# Reading a minibinder's interface with L-asparaginase

The starting design is a 79-residue minibinder that lays its second and third helices against L-asparaginase from Xanthomonadales. It covers a short target helix, the neighboring strands and nearby loops.

Target: MNATRQAIAKAMDDSAAAWTAGDLDGFMRLYEDAPTTRYINAHGMVTGYAAIRAAYAPRFSAATGKPMGKLRLELIDVQQLGPQHAFVIGRYHLAQPDGSEATGITTLLFHAHDGQWHIVVDHTS

Starting design: SPLSPEQVQIYKRLKRYLERRLERAARKAGPDSPKAREYRALEQVVEAYFENIIEKGEITEEEAEYLQQLIDYIFALLQ

Predicted structure:
Amino acid sequence: MNATRQAIAKAMDDSAAAWTAGDLDGFMRLYEDAPTTRYINAHGMVTGYAAIRAAYAPRFSAATGKPMGKLRLELIDVQQLGPQHAFVIGRYHLAQPDGSEATGITTLLFHAHDGQWHIVVDHTS
Amino acid sequence: SPLSPEQVQIYKRLKRYLERRLERAARKAGPDSPKAREYRALEQVVEAYFENIIEKGEITEEEAEYLQQLIDYIFALLQ
């Protein structure tokens, strides 16, 4: 009985595929399009969908010249906190063309509208 | 790696330069335009990430790589 887990897993898989394809807007669809959405990492915090998109844009730009690699988002734990909120622990795996791999833990708060789950808080280390 | 006082001043000057350029570009694009929103969003990103390294007085290899990508992106966007 894992409809919420399945919906979140699919949303995460779609976003990872968009990253791999170099599709910034597709990758960003996992984030809630709101001024309060937050992305926190070891180096700072940005607030708002537009700021999060702007933070990622250099990585997706042809001007930087860095290949995207293959992203996989592993779903470790899903705990539904209410009808429209879920707490998620995941691990990103980024396989780079040079054979190296980047990985880390991502802690996510999701919010649902009409069965569509989006990140409202992302803390990734 | 720790930053020298000279390096900190370079980052402070670059931060101010980028913010002023982005602010001017946002004004020229019109306050409600999609481009103005992008420039203001980039201004927040510059503030957050440059201030982090200036405040702590050190920079990691990962941070340096990201900041170079951000700087290059902004210059390409504003030319």

On binder helix 2, Ala41, Leu42 and Val45 rest against the target's helical Ala50, Ala54 and Ala55, while Gln44, Tyr49 and Asn52 hydrogen-bond to its strands and His43 loop. On binder helix 3, Glu63 also meets target His43, Glu65 pairs with target Lys66, and Tyr66 bonds to the backbone of target Ala55. The binder's Gln69, Leu70 and Tyr73 cover the target around Pro58 and Thr64.

All structures and binding effects here come from computation, not experiment. Each candidate carries substitutions in the binder and is compared with the reference, the best design up to that point.

## 1. Tyr49Trp

Is Tyr49Trp bad news for binding? No, it is predicted to be neither good nor bad. On binder helix 2, tyrosine hydrogen-bonds to target Asn41 and lies against Gly44. Tryptophan gives up the bond but spreads over target His43, Gly44 and Val46, so broader contact may offset the loss. The starting design remains the reference.

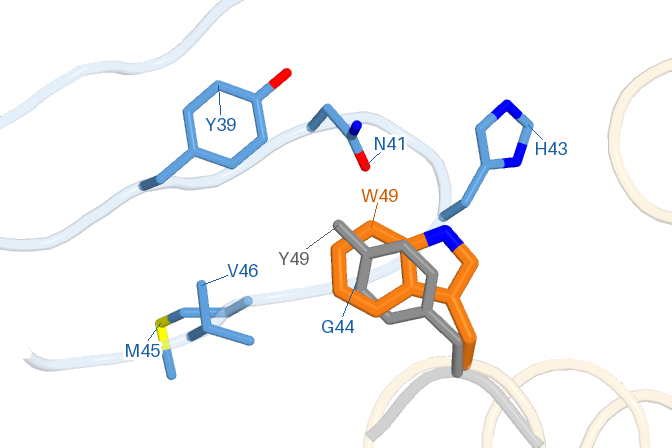
Tyr49Trp near target Asn41, His43, Gly44 and Val46, with the old side chain gray, the new one orange and target residues blue. In every panel, a dashed line is a polar contact in that particular model; some don't hold up in repeat predictions, and the text doesn't count them.

## 2. Glu63Arg and Tyr73Ser

Do Glu63Arg and Tyr73Ser give better affinity than the reference has? No, predicted affinity is far poorer, and the binder cannot be placed reliably. Both sit on helix 3, where Glu63 bonds to target His43 and Tyr73 covers target Ala57, Pro58 and Ser61. Arginine reverses a charge and serine removes a broad ring, so either could be responsible.

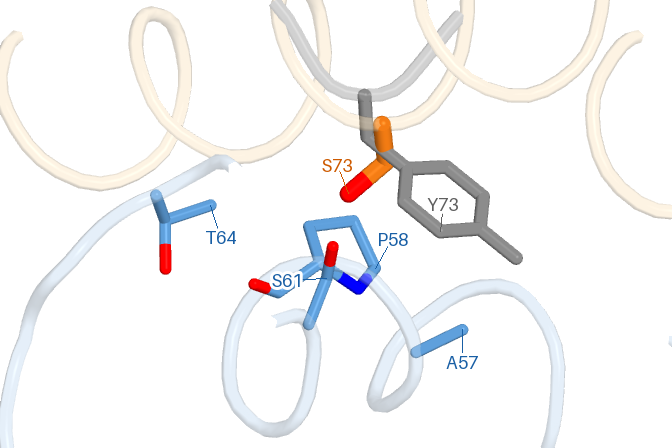
Tyr73Ser, laid onto the earlier design's pose, beside target Ala57, Pro58, Ser61 and Thr64.

## 3. Leu42Asp

How does Leu42Asp fare against the target? It fares far worse in the prediction, with no trustworthy binding position. The helix 2 leucine normally rests on target Ala54, whose methyl group offers nothing to a carboxylate. Putting a charge against this nonpolar patch probably costs both hydrophobic contact and favorable interactions with water.

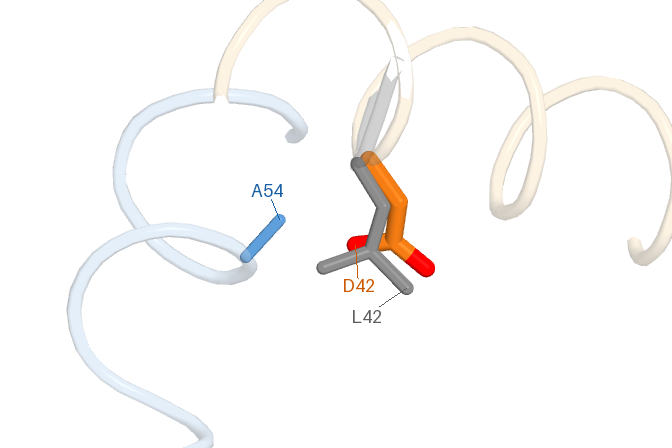
Leu42Asp, laid onto the earlier design's pose, opposite target Ala54.

## 4. Glu38Val and Tyr49Arg

Are Glu38Val and Tyr49Arg bad news for binding? Yes, they are predicted to be very bad news. Binder position 38 makes no lasting target contact with either side chain. Arg49 only grazes the target's Tyr39 to Val46 region, losing tyrosine's bond to Asn41 and its fit against Gly44. That makes arginine the likelier culprit, although valine could also unsettle helix 2.

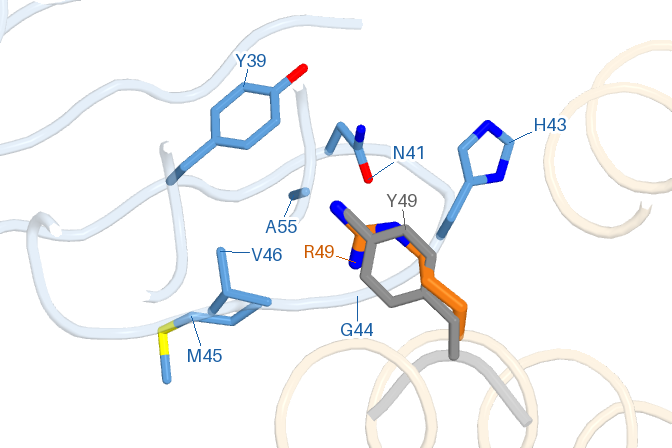
Tyr49Arg among target Tyr39, Asn41, His43, Gly44, Met45 and Val46.

## 5. Gln44Tyr and Val45Pro

Do Gln44Tyr and Val45Pro improve affinity? No, computed affinity is far poorer, and no dependable complex emerges. In the reference, binder Gln44 bonds to the backbone of target Thr47, and Val45 nestles against target Ala54 and Ala55. Tyrosine removes the amide and proline tends to disrupt a helix, so both are plausible causes.

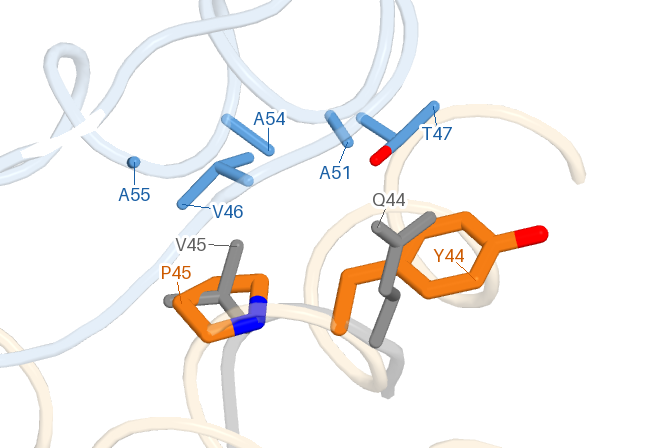
Gln44Tyr and Val45Pro facing target Val46, Thr47, Ala51, Ala54 and Ala55.

## 6. Glu62Asp and Leu70Phe

How does the candidate with Glu62Asp and Leu70Phe fare? It is predicted to fare worse. On helix 3, Asp62 loses glutamate's faint touch on target His43, while Phe70 meets target Pro58 just as leucine does. Binder Tyr49 and Tyr66 even gain contact with target Val46 and His43, respectively. The contacts do not explain the decline.

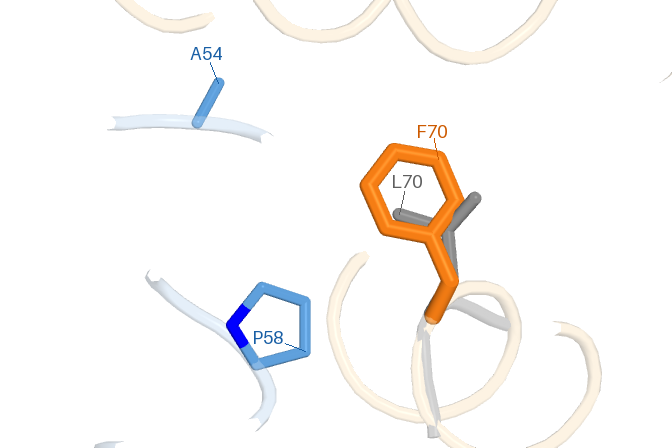
Leu70Phe beside target Ala54 and Pro58.

## 7. Glu63Gln

Is Glu63Gln bad news for binding? No, the prediction says it is good news. Glutamate on helix 3 hydrogen-bonds to target His43. Glutamine still leans on that histidine but bonds to the backbone of target Ala42. Its neutral amide can donate a hydrogen bond as well as accept one, which may suit this loop better.

Binder Tyr49 also gains contact with target Val46, and Tyr66 with target His43. Gln63 is carried forward in the new reference.

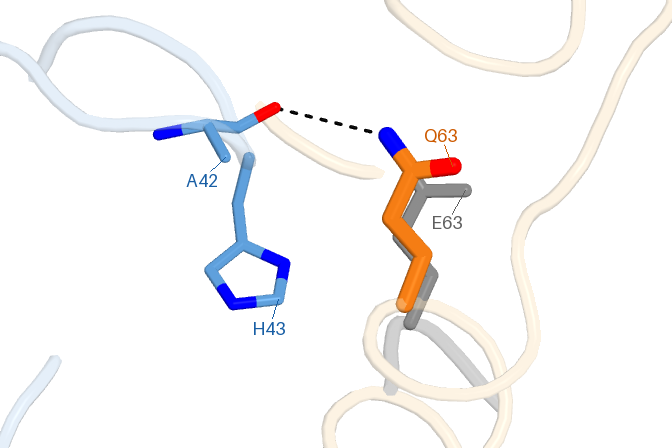
Glu63Gln at target Ala42 and His43.

## 8. Tyr49Glu and Glu62Asp

Do Tyr49Glu and Glu62Asp give better affinity than the new reference has? No, modelled affinity is poorer. Neither new side chain holds on to the target, whereas Tyr49 engages target Asn41, His43, Gly44 and Val46. Binder Gln63 also loses its bond to target Ala42, and Tyr66 slips off target His43. The missing ring may loosen this whole corner, though Asp62 could contribute.

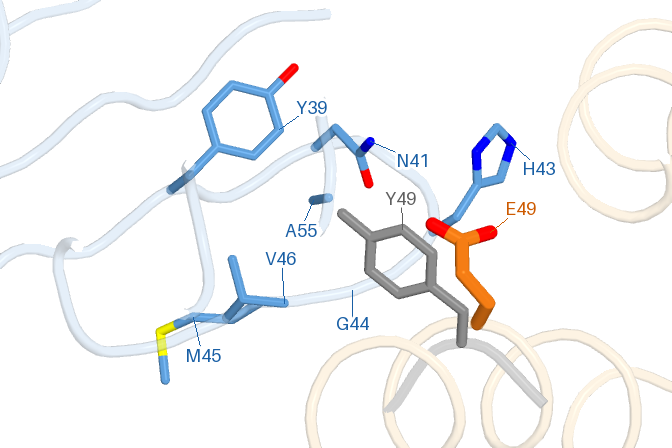
Tyr49Glu near target Asn41, His43, Gly44 and Val46.

## 9. Val45Ile and Tyr66Phe

How do Val45Ile and Tyr66Phe fare together? They fare far worse in the model. Ile45 keeps valine's contacts with target Ala54 and Ala55 and adds Val46 and Ala51. Phe66 stays against target His43 but lacks the hydroxyl that bonds to the backbone of target Ala55. The lost bond is a likely cause, but isoleucine may also crowd its site.

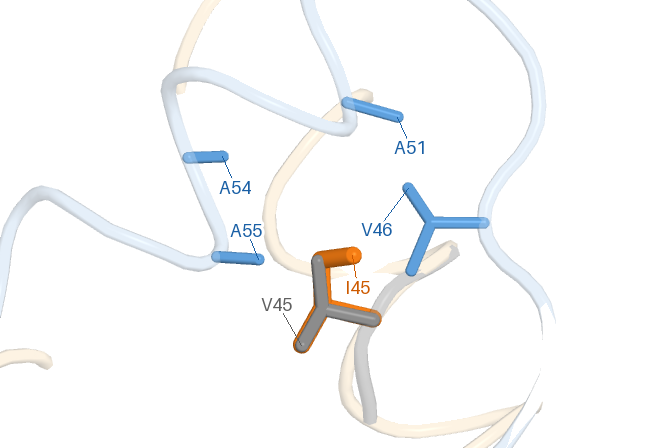
Val45Ile among target Val46, Ala51, Ala54 and Ala55.

## 10. Tyr49Trp and Leu70Val

Are Tyr49Trp and Leu70Val bad news for binding? Yes, a large loss is predicted. Trp49 covers the same target patch as tyrosine but only touches Asn41, without a hydrogen bond. Val70 meets target Pro58, which leucine merely brushes in this reference, while binder Gln69 loses that proline. The missing bond and valine's weaker preference for helices could both matter.

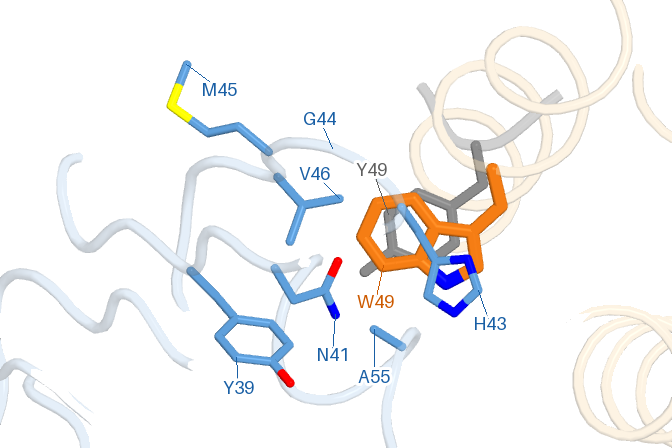
Tyr49Trp against target Asn41, His43, Gly44 and Val46.

## 11. Val45Tyr and Glu62Asp

Do Val45Tyr and Glu62Asp raise affinity? No, expected affinity is far poorer, and the binder's placement becomes uncertain. Binder Val45 fits against target Ala54 and Ala55, where a tyrosine ring may be too large to let the helices meet. Glu62 has little target contact to lose, but its replacement cannot be cleared of blame.

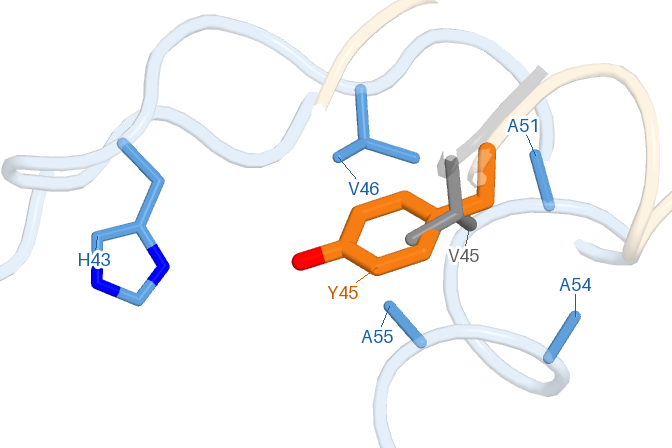
Val45Tyr near target Val46, Ala51, Ala54 and Ala55.

## 12. Tyr49Trp

How does Tyr49Trp alone fare now that the binder has Gln63? It is predicted to fare worse. Tryptophan loses the bond to target Asn41, and binder Asn52 and Gln63 lose their bonds to the backbones of target His43 and Ala42. Unlike the starting design, this reference already reaches target His43 and Val46 with tyrosine, so the larger ring seems to offer nothing in return.

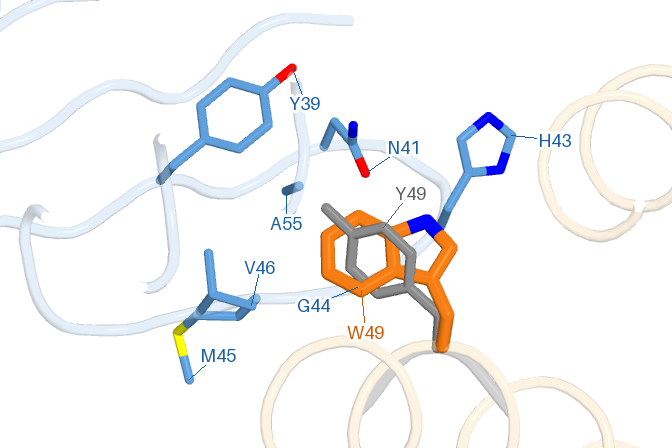
Tyr49Trp beside target Asn41, His43, Gly44 and Val46.

## 13. Glu65Phe

Is Glu65Phe bad news for binding? No, the computed effect is about neutral. The helix 3 glutamate's salt bridge with target Lys66 disappears, and phenylalanine finds no stable partner. Binder Gln69 also loses its packing against target Pro58 and Thr64. The bridge seems to contribute little, perhaps because water competes for both charges. The reference keeps Glu65.

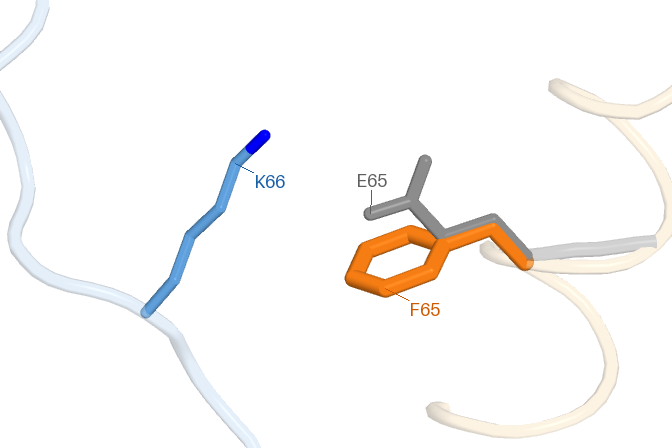
Glu65Phe near target Lys66.

## 14. Tyr49Ser and Gln69Lys

Do Tyr49Ser and Gln69Lys give better affinity? No, predicted affinity is far poorer. Ser49 keeps none of tyrosine's contacts. On helix 3, Lys69 still touches target Thr64 but loses glutamine's bond to its backbone, and brings positive charge close to target Arg59 and Lys66. Binder Gln63, Glu65 and Tyr66 lose interactions too. Both the missing ring and charge repulsion are plausible causes.

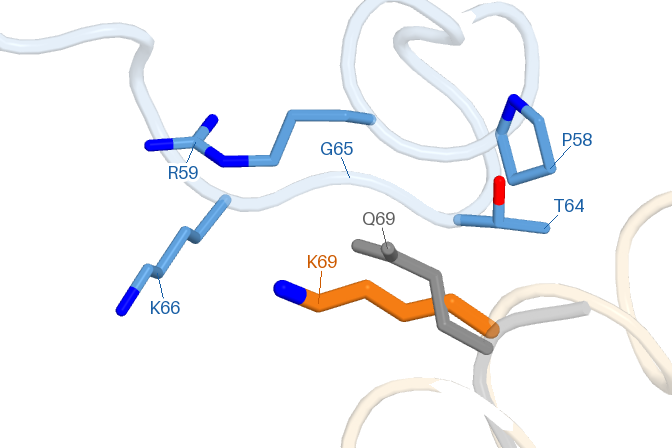
Gln69Lys near target Arg59, Thr64 and Lys66.

## 15. Ala41Ser and Ala48Val

How does the candidate with Ala41Ser and Ala48Val fare? It fares about equally in the prediction. On helix 2, Ser41 rests against target Ala50 as alanine does. Val48 settles against target Gly44, where alanine only skims the nearby residues. These modest changes may each matter little, or may cancel out. The reference stays as it is.

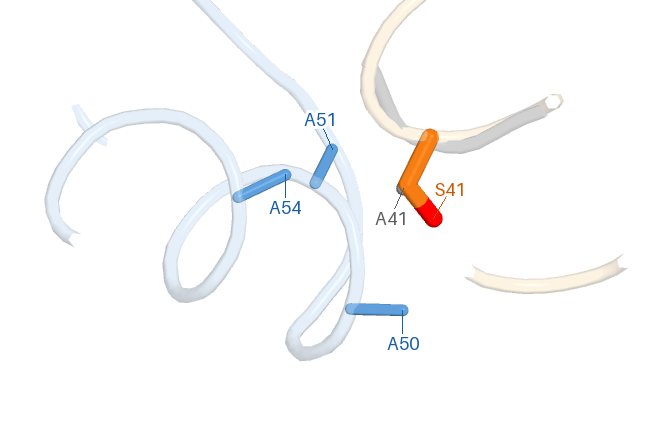
Ala41Ser beside target Ala50, Ala51 and Ala54.

## 16. Ala48Val and Gln69Met

Are Ala48Val and Gln69Met bad news for binding? No, they are predicted to be good news. Val48 again reaches target Gly44. Met69 trades glutamine's contact with target Pro58 and bond to the Thr64 backbone for packing along Arg59, Thr64 and Gly65. Its flexible, uncharged chain may suit a surface flanked by positive charges.

The gain comes even though binder Tyr49 leaves target Gly44 and Asn52 loses its bond to the target's His43 backbone. Candidate 15 hints that methionine matters more, but neither substitution is tested alone. Both join Gln63 in the new reference.

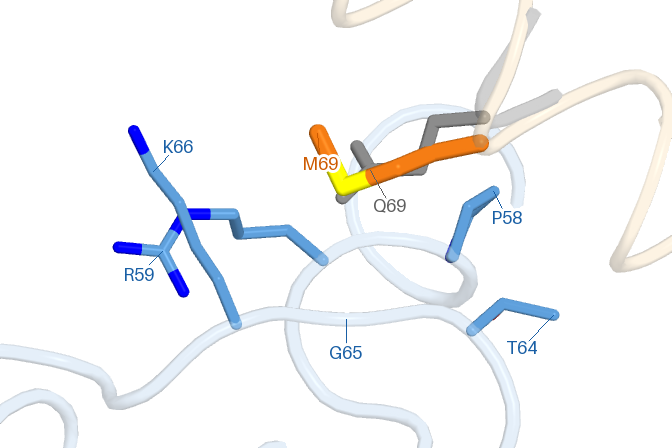
Gln69Met along target Pro58, Arg59, Thr64, Gly65 and Lys66.

## 17. Glu62Leu and Tyr66Phe

Do Glu62Leu and Tyr66Phe improve on this reference's affinity? No, modelled affinity is far poorer. Binder position 62 has no firm target contact before or after. Phe66 keeps target His43 but again loses the bond to the Ala55 backbone. Together with candidate 9, this points toward tyrosine's hydroxyl, although both candidates carry a second substitution.

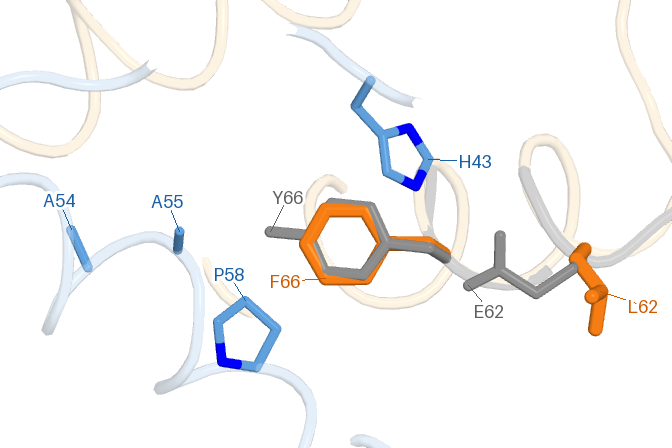
Glu62Leu and Tyr66Phe near target His43, Ala54, Ala55 and Pro58.

## 18. Tyr49Trp

How does Tyr49Trp fare alongside Val48, Gln63 and Met69? It is computed to fare worse. Tryptophan retains target His43 but loses Val46 and the bond to Asn41. Binder Val48 picks up target Val46, yet Gln63 loses its bond to target Ala42 and Tyr66 leaves target His43. As in candidate 12, the bulkier ring appears to disturb neighboring interactions.

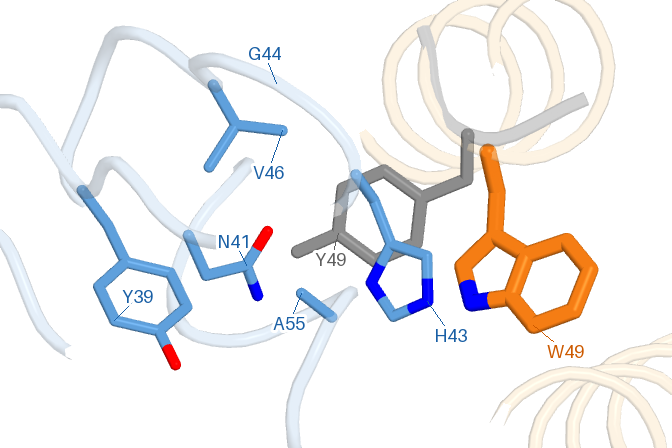
Tyr49Trp near target Asn41, His43 and Val46.

## 19. Tyr49Phe and Tyr66Gln

Are Tyr49Phe and Tyr66Gln bad news for binding? Yes, the predicted loss is large. Phe49 keeps target His43 but loses Val46 and, lacking a hydroxyl, the bond to Asn41. Gln66 bonds to target His43 instead of the Ala55 backbone, and binder Val48 gains contact with that histidine. These new contacts apparently cannot replace the tyrosines, whose separate contributions remain unresolved.

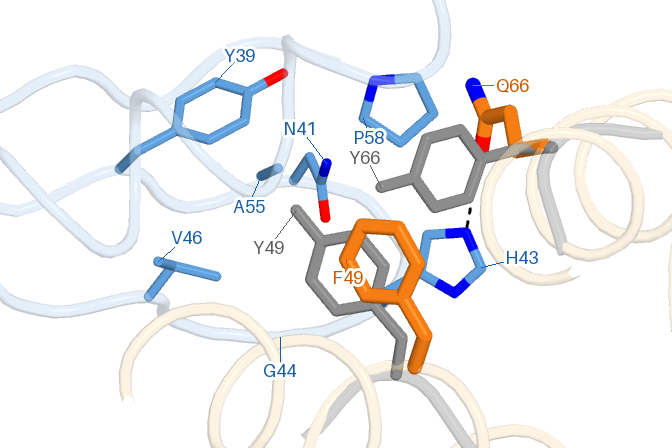
Tyr49Phe and Tyr66Gln around target Asn41, His43, Val46 and Ala55.

## What the predictions favor

The best design is candidate 16, carrying Ala48Val, Glu63Gln and Gln69Met. It is predicted to bind far better than the starting design, with a confidently modelled interface.

Final design: SPLSPEQVQIYKRLKRYLERRLERAARKAGPDSPKAREYRALEQVVEVYFENIIEKGEITEEQAEYLQMLIDYIFALLQ

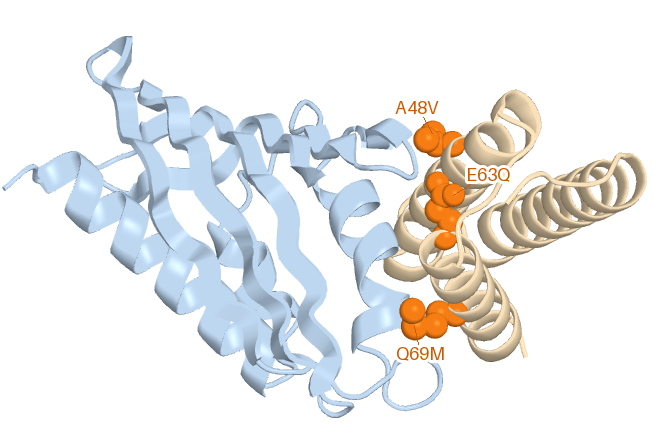
The final complex, with the target pale blue, the binder pale orange and side chains that differ from the start as orange spheres.

Against the target's alanine-rich helix, the predictions favor nonpolar side chains, with leucine at binder position 42 and a compact valine at 45. They favor tyrosine at binder positions 49 and 66, probably because it combines a ring for packing with a hydroxyl that reaches target Asn41 or the Ala55 backbone. The target's Ala42 and His43 loop prefers neutral glutamine to glutamate at binder position 63.

Binder Val48 and Met69 are favored as a pair, facing target Gly44 and the Arg59, Thr64 and Gly65 surface. Binder Gln44, Leu70 and Tyr73 look worth keeping, though they are only ever changed alongside other residues. The salt bridge from binder Glu65 appears dispensable.

The clearest things to avoid in the binder are aspartate at 42 and, once Gln63 is present, tryptophan at 49. Paired substitutions also argue against proline or bulk at 45, small or charged residues at 49, losing the hydroxyl at 66, and positive charge at 63 or 69.